The surface to be bound here is mostly helical, and its chemistry is mixed. Greasy residues (I39, L55, L59, L69) sit among polar ones (Q35, N42, Q46, N62, Q66) and acids (D38, D49, E61), while nearby loops add L15, V16, D18 and E51. A binder must bury the grease without stranding the polar groups, and it must answer the negative charge.

The target is a DUF3077 domain-containing protein from Pseudomonas, and the binder is an antibody Fv. Binder residues carry the prefix H: or L:, and residues without a prefix belong to the target. Numbering runs sequentially along each chain. All structures and outcomes below are model-based predictions, and none has been tested experimentally.

Target: MVASENISEMTMKKLVPDPPVTDLTYQAAKSQATQVMDILSNTILQYLDAEAPDLRSTLLENMSTQTALLHALLAHIKAQEAQA

Starting design, the first incumbent: VH: EVQLQQSGPDLVKPGASVKISCKTSGYTFTNPYMHWVKQSHGKSLEWIGGINTNSGRASYNQKFKDKATMTVDKSSSTGYMELRSLTSEDSAVYYCTRGSYDSYSFNTLAYWGQGTLVTVSS VL: DIQMTQTTSSLSASLGDRVTITCSASQGIHGSLNWYQQKPDGTVKLLIYYASNLASGVPSRFSGSGSGTDYSLTISNLEPEDIATYYCQQSLIYPFTFGGGTKLEIK

Predicted complex (target, then binder):
Amino acid sequence: MVASENISEMTMKKLVPDPPVTDLTYQAAKSQATQVMDILSNTILQYLDAEAPDLRSTLLENMSTQTALLHALLAHIKAQEAQA
Amino acid sequence: EVQLQQSGPDLVKPGASVKISCKTSGYTFTNPYMHWVKQSHGKSLEWIGGINTNSGRASYNQKFKDKATMTVDKSSSTGYMELRSLTSEDSAVYYCTRGSYDSYSFNTLAYWGQGTLVTVSS
Amino acid sequence: DIQMTQTTSSLSASLGDRVTITCSASQGIHGSLNWYQQKPDGTVKLLIYYASNLASGVPSRFSGSGSGTDYSLTISNLEPEDIATYYCQQSLIYPFTFGGGTKLEIK
């Protein structure tokens, strides 16, 4: 690292994790599920065209994470509809 | 060569609206998404949202969903972003961006417009 | 939302130097990390996509690395045209989010 860096700013800001999916309102969960479906679709298309092994591995991990998030959102939506 | 040409700078009054245009030229895109990004003076880049130029369906950053409206006119290959109820905090440079026509960059911002300066002053 | 952090806001280096710019994410992003260059005139250009893939037309002195939450951009032989601000950005989930930027100045 070169010595003349300016590090007095964002390094002290505490990272705050996102709240769990179960804190979302019904409408927020539906909106977020739609957005996750969009980016997952794009990631699948990238994977189908990718040839480099490292890039393919990265895209599979991205899809796995996006799929897990979508599953959690759909489970939450289903739970909320059962309570109605 | 792909080019994104944005409308010129705007000086506007608080409470008004502004509509920024972004024309795509070069060739037919296989990646239908157009994204909009805000850069306030002295601040980082913020993703406003993206719109599927084929379907018109938009995804907004929650921070901007009550501020911005993205639309497209397919016949002119032009996207638009309207900012409403302007305040001094909306003064910024606004960029349109698109991924490459190659499908490997669907989730990247490969092509950028030149930016449009919006200044909100009394 | 995934927060992206570039702890170094500005950096000075000499021509020919090797410079490394870092970026961290608030959670694992599995290499879904892009780097952009913004020149002083405001023009923005994609440098690196998916952590380590060089975008078309970008000089090979630029490289990217990292995994999980920690990523870096390296310039191996600093040139005068590299005066710019460099941003990282995650594309794993919406909203896309950017780091605060690292301004590179040449002594």

## Round 1: L:S32H + L:S91F

What happens when two small serines, one in CDR-L1 and one in CDR-L3, become the larger, aromatic histidine and phenylalanine? Predicted affinity is far lower, and the incumbent stays. L:S32 sits loosely by N62 and L:S91 by I39. With both mutations the model finds no reliable placement, so new contacts can't be read. The added bulk may simply not fit.

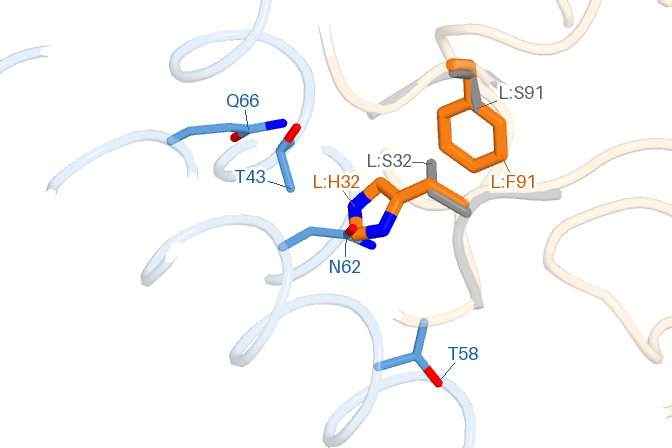
L:S32H + L:S91F laid onto the earlier design's pose, with the old side chains gray, the new ones orange and target residues T43, T58, N62 and Q66 blue. Dashes in these pictures mark polar contacts in a single prediction; some don't hold up in repeat predictions, and the text doesn't count them.

## Round 2: L:H30V + L:G31K

Can CDR-L1 trade histidine for a small greasy valine, and its neighboring glycine for a charged lysine? The pair is predicted to improve binding and becomes the incumbent. L:H30 packs against E61 and T65 and hydrogen-bonds to T65. L:V30 rests on E61 and N62, and its backbone hydrogen-bonds to N62. L:K31 stays only loosely near T58, as the glycine was. The pose shifts too, so the contacts don't show which mutation matters.

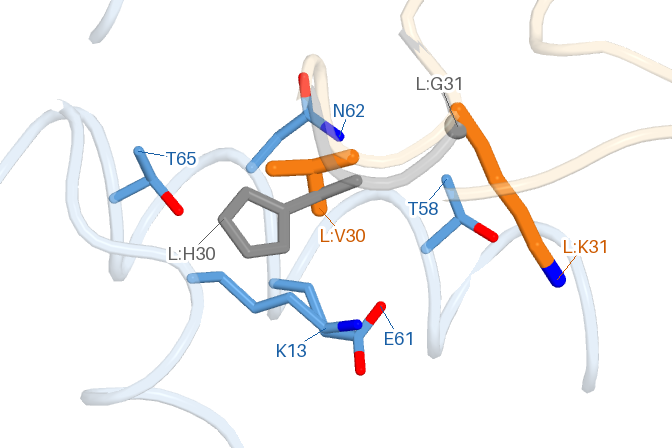
L:H30V + L:G31K beside target residues K13, T58, E61, N62 and T65.

## Round 3: L:L92D + L:Y94N

Would CDR-L3 do better with polar side chains, aspartate for leucine and asparagine for tyrosine? Computed binding goes down sharply, and the incumbent holds. L:L92 packs on L15, N62, T65 and Q66, with a backbone hydrogen bond to Q66, while L:Y94 covers Q35 and I39. The variant gives no trustworthy pose. Losing greasy and aromatic surface from both positions is a likely cost.

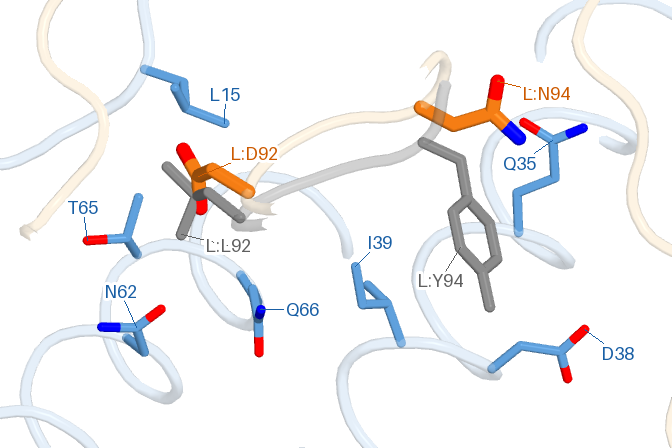
L:L92D + L:Y94N laid onto the earlier design's pose, near target residues L15, Q35, D38, I39, N62, T65 and Q66.

## Round 4: H:F106I + L:K31N

Is a branched aliphatic as good as an aromatic in CDR-H3, with asparagine replacing lysine in CDR-L1? It comes out far behind in the prediction, so the incumbent remains. H:F106 packs on N42 and L45, and its backbone hydrogen-bonds to Q46. H:I106 lands on Q35 and I39 instead, in a different pose, and L:N31 loses even the loose approach to T58. Isoleucine's lack of an aromatic ring may contribute, but the two mutations can't be separated.

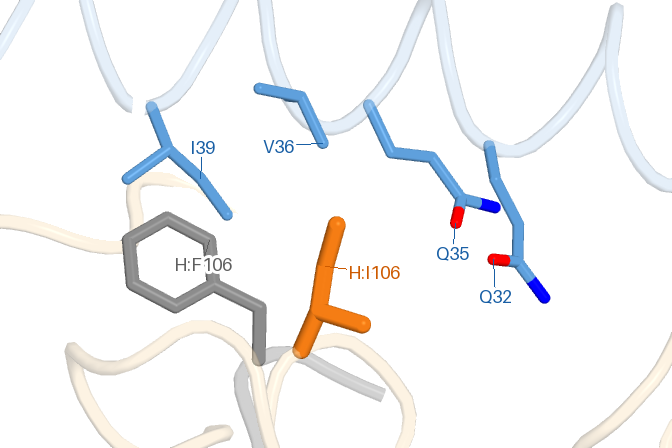
H:F106I, with the old binder laid onto the new pose, near target residues Q32, Q35, V36 and I39.

## Round 5: H:N54R + H:S100G + L:V30S + L:I93L

What do four scattered mutations do together, in CDR-H2, CDR-H3, CDR-L1 and CDR-L3? Predicted affinity is essentially unchanged, and the incumbent is kept. H:54 and H:100 have no steady target contact before or after. L:S30 keeps the backbone hydrogen bond to N62 and the packing on E61, but not the packing on N62. L:I93 packs on L15, whereas L:L93 moves to L69. Gains and losses elsewhere may roughly cancel.

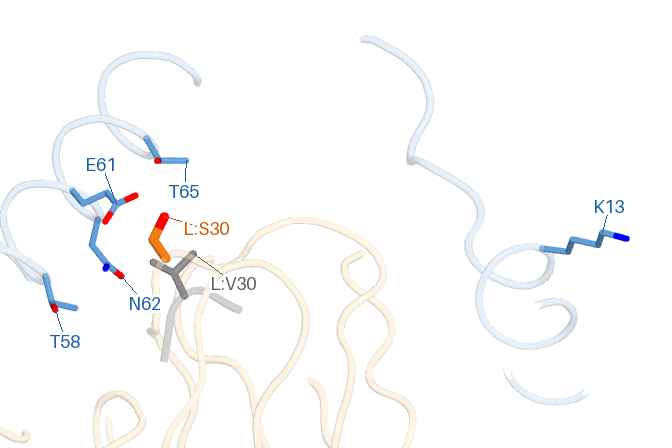
L:V30S beside target residues K13, T58, E61, N62 and T65.

## Round 6: H:R57S + H:F106P

Can the heavy chain give up an arginine in CDR-H2 for serine while a rigid proline replaces phenylalanine in CDR-H3? Computed binding goes up, and this pair is the new incumbent. H:R57 forms a salt bridge with D38, and H:S57 has no steady contact. H:F106 packs on N42 and L45 with a backbone hydrogen bond to Q46, while H:P106 packs on N42 and Q46. H:Y33 now packs on and hydrogen-bonds to D38, which may offset the lost salt bridge.

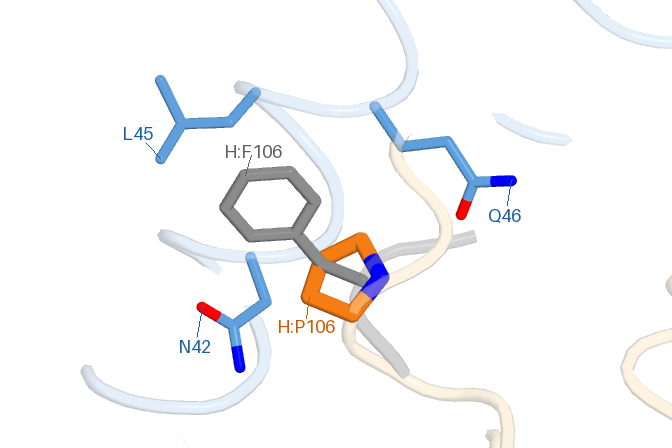
H:F106P beside target residues N42, L45 and Q46.

## Round 7: L:Q27D + L:F96E

What if the light chain gains two negative charges, at a glutamine in CDR-L1 and a phenylalanine in CDR-L3? The prediction falls a long way, and the incumbent stands. L:Q27 packs on L15 and its side chain hydrogen-bonds to the backbone of V16, while L:F96 packs on I39. No dependable complex emerges from the model. A charge facing greasy I39 is a plausible part of the cost.

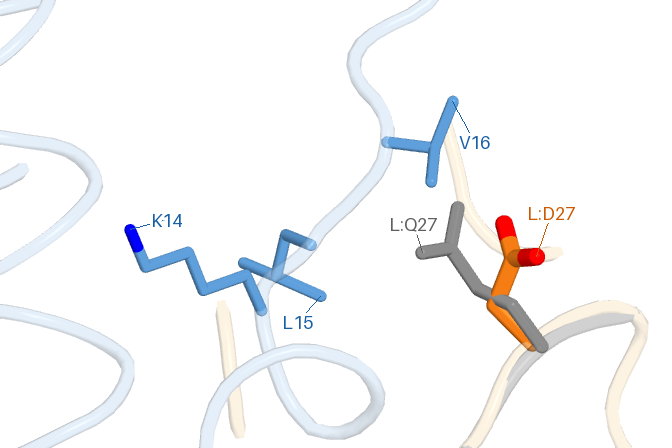
L:Q27D laid onto the earlier design's pose, near target residues K14, L15 and V16.

## Round 8: H:S103K + H:Y104R + H:T108V + L:I93F

Do two positive charges and a valine in CDR-H3, plus an aromatic in CDR-L3, help together? Yes: the set is predicted to improve binding and becomes the incumbent. H:S103 only skims D49, while H:K103 packs on it. H:Y104 packs on L45 and D49, while H:R104 forms a salt bridge with E51. L:I93 packs on L15, and L:F93 covers T65, Q66 and L69. H:108 has no steady contact either way. Positive charge facing acids probably helps, though no single mutation is isolated.

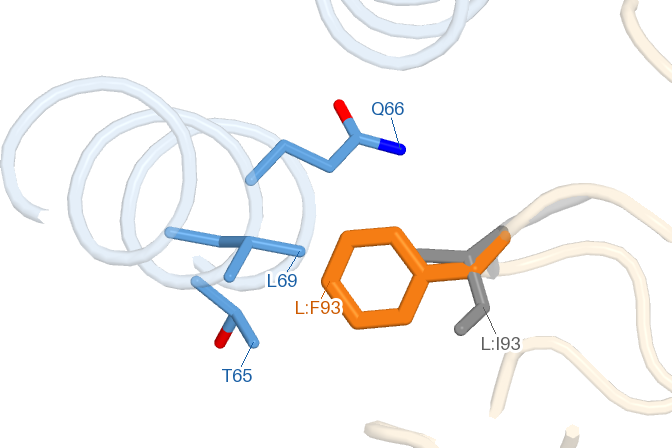
L:I93F, with the old binder laid onto the new pose, near target residues T65, Q66 and L69.

## Round 9: L:V30I + L:Y50L

Does more aliphatic surface help, with isoleucine in CDR-L1 and leucine in CDR-L2? Predicted affinity is lower, and the incumbent stays. L:I30 keeps every contact of L:V30: E61, N62, T65 and the backbone hydrogen bond to N62. L:Y50 packs on L55 and L59 and hydrogen-bonds to Q46. L:L50 keeps the packing but, being nonpolar, loses that bond, a likely cost. H:N107 also lets go of N42.

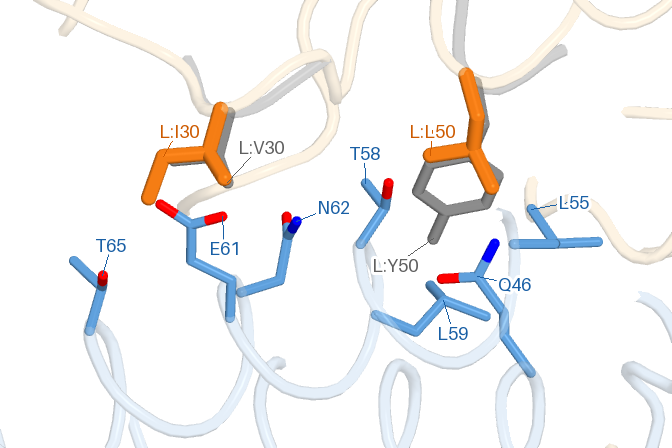
L:V30I + L:Y50L beside target residues Q46, L55, T58, L59, E61, N62 and T65.

## Round 10: L:S32Y + L:L92F

Can large aromatics replace the serine in CDR-L1 and the leucine in CDR-L3? This is predicted to impair binding severely, and the incumbent is untouched. L:S32 hydrogen-bonds to N62. L:L92 packs on N62 and Q66, with a backbone hydrogen bond to Q66. The variant's placement is too uncertain to interpret, but both side chains grow, and crowding is a reasonable suspicion.

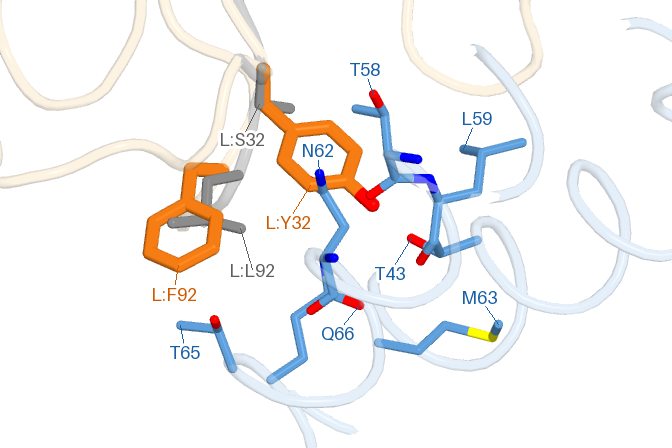
L:S32Y + L:L92F laid onto the earlier design's pose, near target residues T43, T58, L59, N62, M63, T65 and Q66.

## Round 11: H:N31H + L:Y94M

Will flexible methionine do tyrosine's job in CDR-L3, with histidine for asparagine in CDR-H1? The variant comes out behind in the prediction, so the incumbent continues. L:M94 still packs on Q35 and I39, and H:H31 stays as loosely near N42 as H:N31 was. Elsewhere, H:K103 loses D49 and H:N107 loses its packing on Q46. The missing aromatic ring may matter, even with the same neighbors.

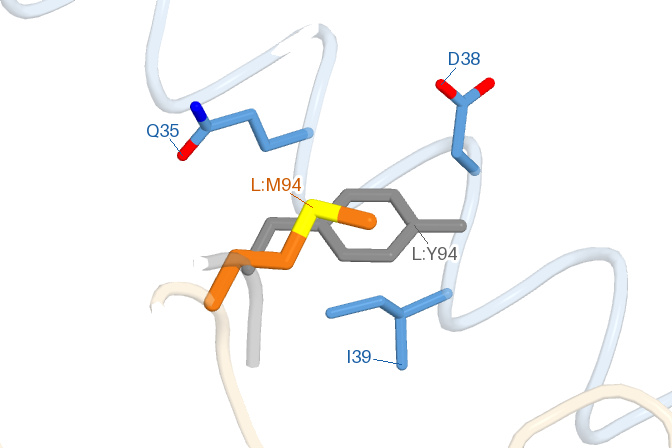
L:Y94M beside target residues Q35, D38 and I39.

## Round 12: H:K103R + L:Y50H

Are these two conservative swaps tolerated, arginine for lysine in CDR-H3 and histidine for tyrosine in CDR-L2? Computed binding goes down, and the incumbent remains. L:H50 keeps the hydrogen bond to Q46 and the packing on L55 and L59. H:R103, however, only grazes D49, where H:K103 packs. L:V30 also loses its backbone hydrogen bond to N62. The looser contact with D49 may contribute, despite the retained charge.

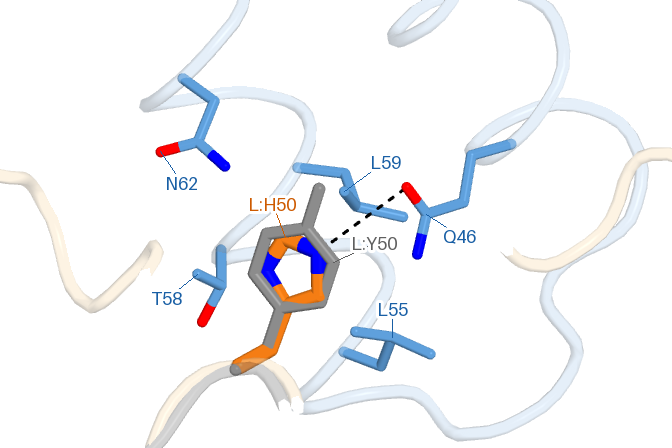
L:Y50H beside target residues Q46, L55, T58, L59 and N62.

## Round 13: H:P106R + L:V30K

Could long, positively charged side chains reach more of the target from CDR-H3 and CDR-L1? Predicted affinity is lower, and the incumbent stays. Yet H:R106 packs on N42, L45 and Q46 and hydrogen-bonds to N42, where H:P106 packs only on Q46. L:K30 keeps E61, T65 and the backbone hydrogen bond to N62, but no longer packs on N62. The contacts don't explain the drop.

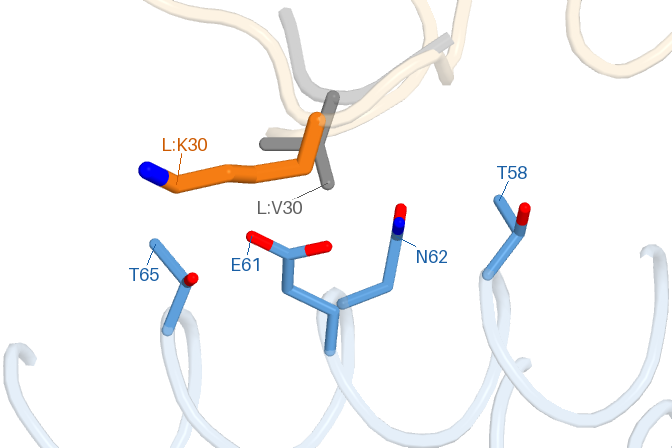
L:V30K beside target residues T58, E61, N62 and T65.

## Round 14: H:K103E + L:Y50R

What if charge is reversed in CDR-H3 and introduced in CDR-L2? The result is far behind in the prediction, and the incumbent holds its place. H:K103 packs on D49, while L:Y50 packs on L55 and L59 and hydrogen-bonds to Q46. The model can't place this variant with confidence. Glutamate near D49 would set like charges together, a probable penalty, though L:Y50R may be equally to blame.

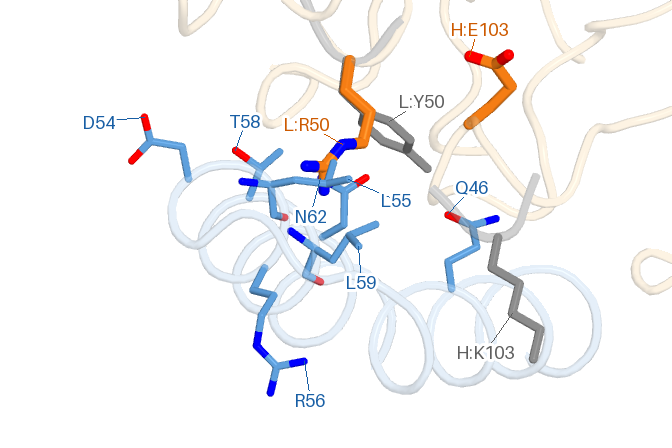
H:K103E + L:Y50R laid onto the earlier design's pose, near target residues Q46, D54, L55, R56, T58, L59 and N62.

## Round 15: H:K103S + L:V30L

Can CDR-H3 do without its lysine if CDR-L1 gains a bigger aliphatic? It is predicted to impair binding, so the incumbent is retained. H:S103 packs on E51 rather than D49. L:L30 keeps N62, T65 and the backbone hydrogen bond to N62, but drops E61. H:N107 loses N42, while H:Y33 gains a hydrogen bond to the backbone of D38. Removing a positive charge beside acids is a likely cost.

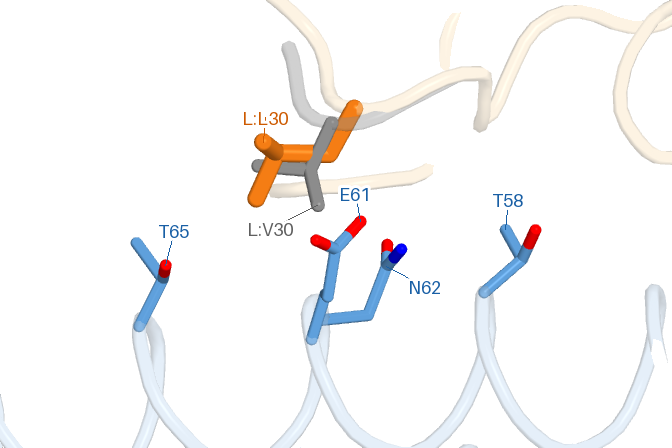
L:V30L beside target residues T58, E61, N62 and T65.

## Round 16: L:S32K + L:S91Y

Do lysine in CDR-L1 and tyrosine in CDR-L3 suit the two serine positions? Predicted affinity drops steeply, and the incumbent survives. L:S32 hydrogen-bonds to N62, and L:S91 lies loosely by I39. Again no pose can be relied on. Both replacements are much larger than serine, so lack of room is a fair inference.

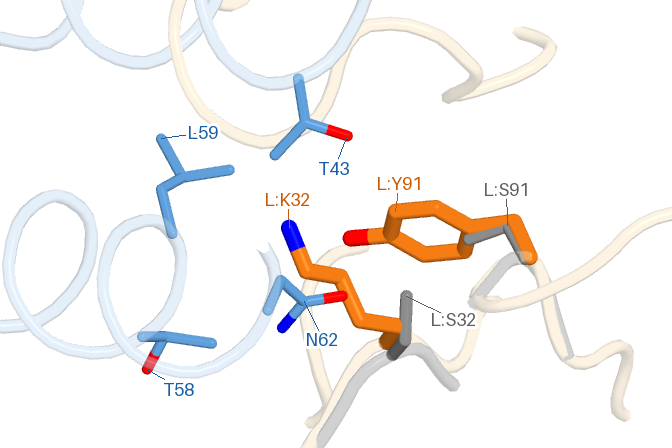
L:S32K + L:S91Y laid onto the earlier design's pose, near target residues T43, T58, L59 and N62.

## The final design

The best design is the incumbent from round 8, which also carries the mutations of rounds 2 and 6. Its predicted affinity is far higher than the start's.

Final design: VH: EVQLQQSGPDLVKPGASVKISCKTSGYTFTNPYMHWVKQSHGKSLEWIGGINTNSGSASYNQKFKDKATMTVDKSSSTGYMELRSLTSEDSAVYYCTRGSYDKRSPNVLAYWGQGTLVTVSS VL: DIQMTQTTSSLSASLGDRVTITCSASQGIVKSLNWYQQKPDGTVKLLIYYASNLASGVPSRFSGSGSGTDYSLTISNLEPEDIATYYCQQSLFYPFTFGGGTKLEIK

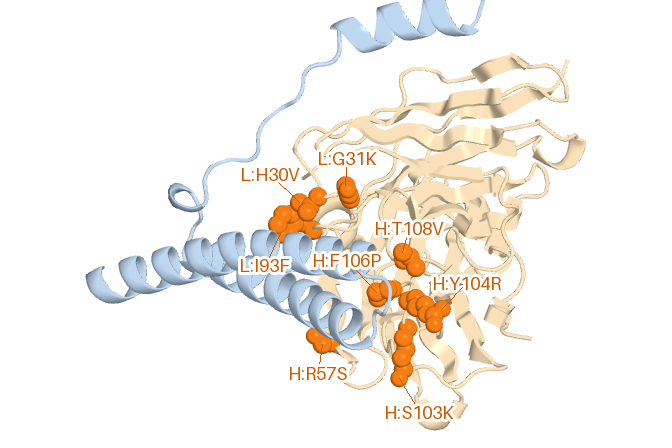
The whole final complex, with the target pale blue, the binder pale orange and the side chains that differ from the start shown as orange spheres.

## What this target wants from a binder

The predictions favor a light chain that covers the helices with greasy and aromatic side chains. L:Y50 serves L55, L59 and Q46, and leucine, histidine and arginine there all come with predicted losses. L:Y94 covers Q35 and I39, and neither asparagine nor methionine is predicted to replace it well. L:F96 packs on I39, where a negative charge looks unwise. L:L92 seems to need its greasy character without phenylalanine's bulk, and L:F93 adds cover over T65, Q66 and L69.

Small residues are favored at L:S32 and L:S91, since every larger replacement tried comes with a steep predicted loss. At L:30, valine is the choice to keep: serine comes out about level in an earlier background, while isoleucine, leucine and lysine appear only in variants predicted to be worse.

On the heavy chain, positive charge suits the acids, with H:K103 at D49 and H:R104 at E51. Charge alone may not be enough, as arginine at H:103 also appears in a variant that falls behind in the prediction. H:P106 is favored over arginine, and H:N107 contributes polar contacts to N42, T43 and Q46. The salt bridge from H:R57 to D38 appears dispensable.

Most of these mutations were tried in combination, so each lesson about a single position remains tentative. The predictions advise against bulk at the light-chain serines and negative charge near I39 or D49, and they give no support to the assumption that more contacts mean higher predicted affinity.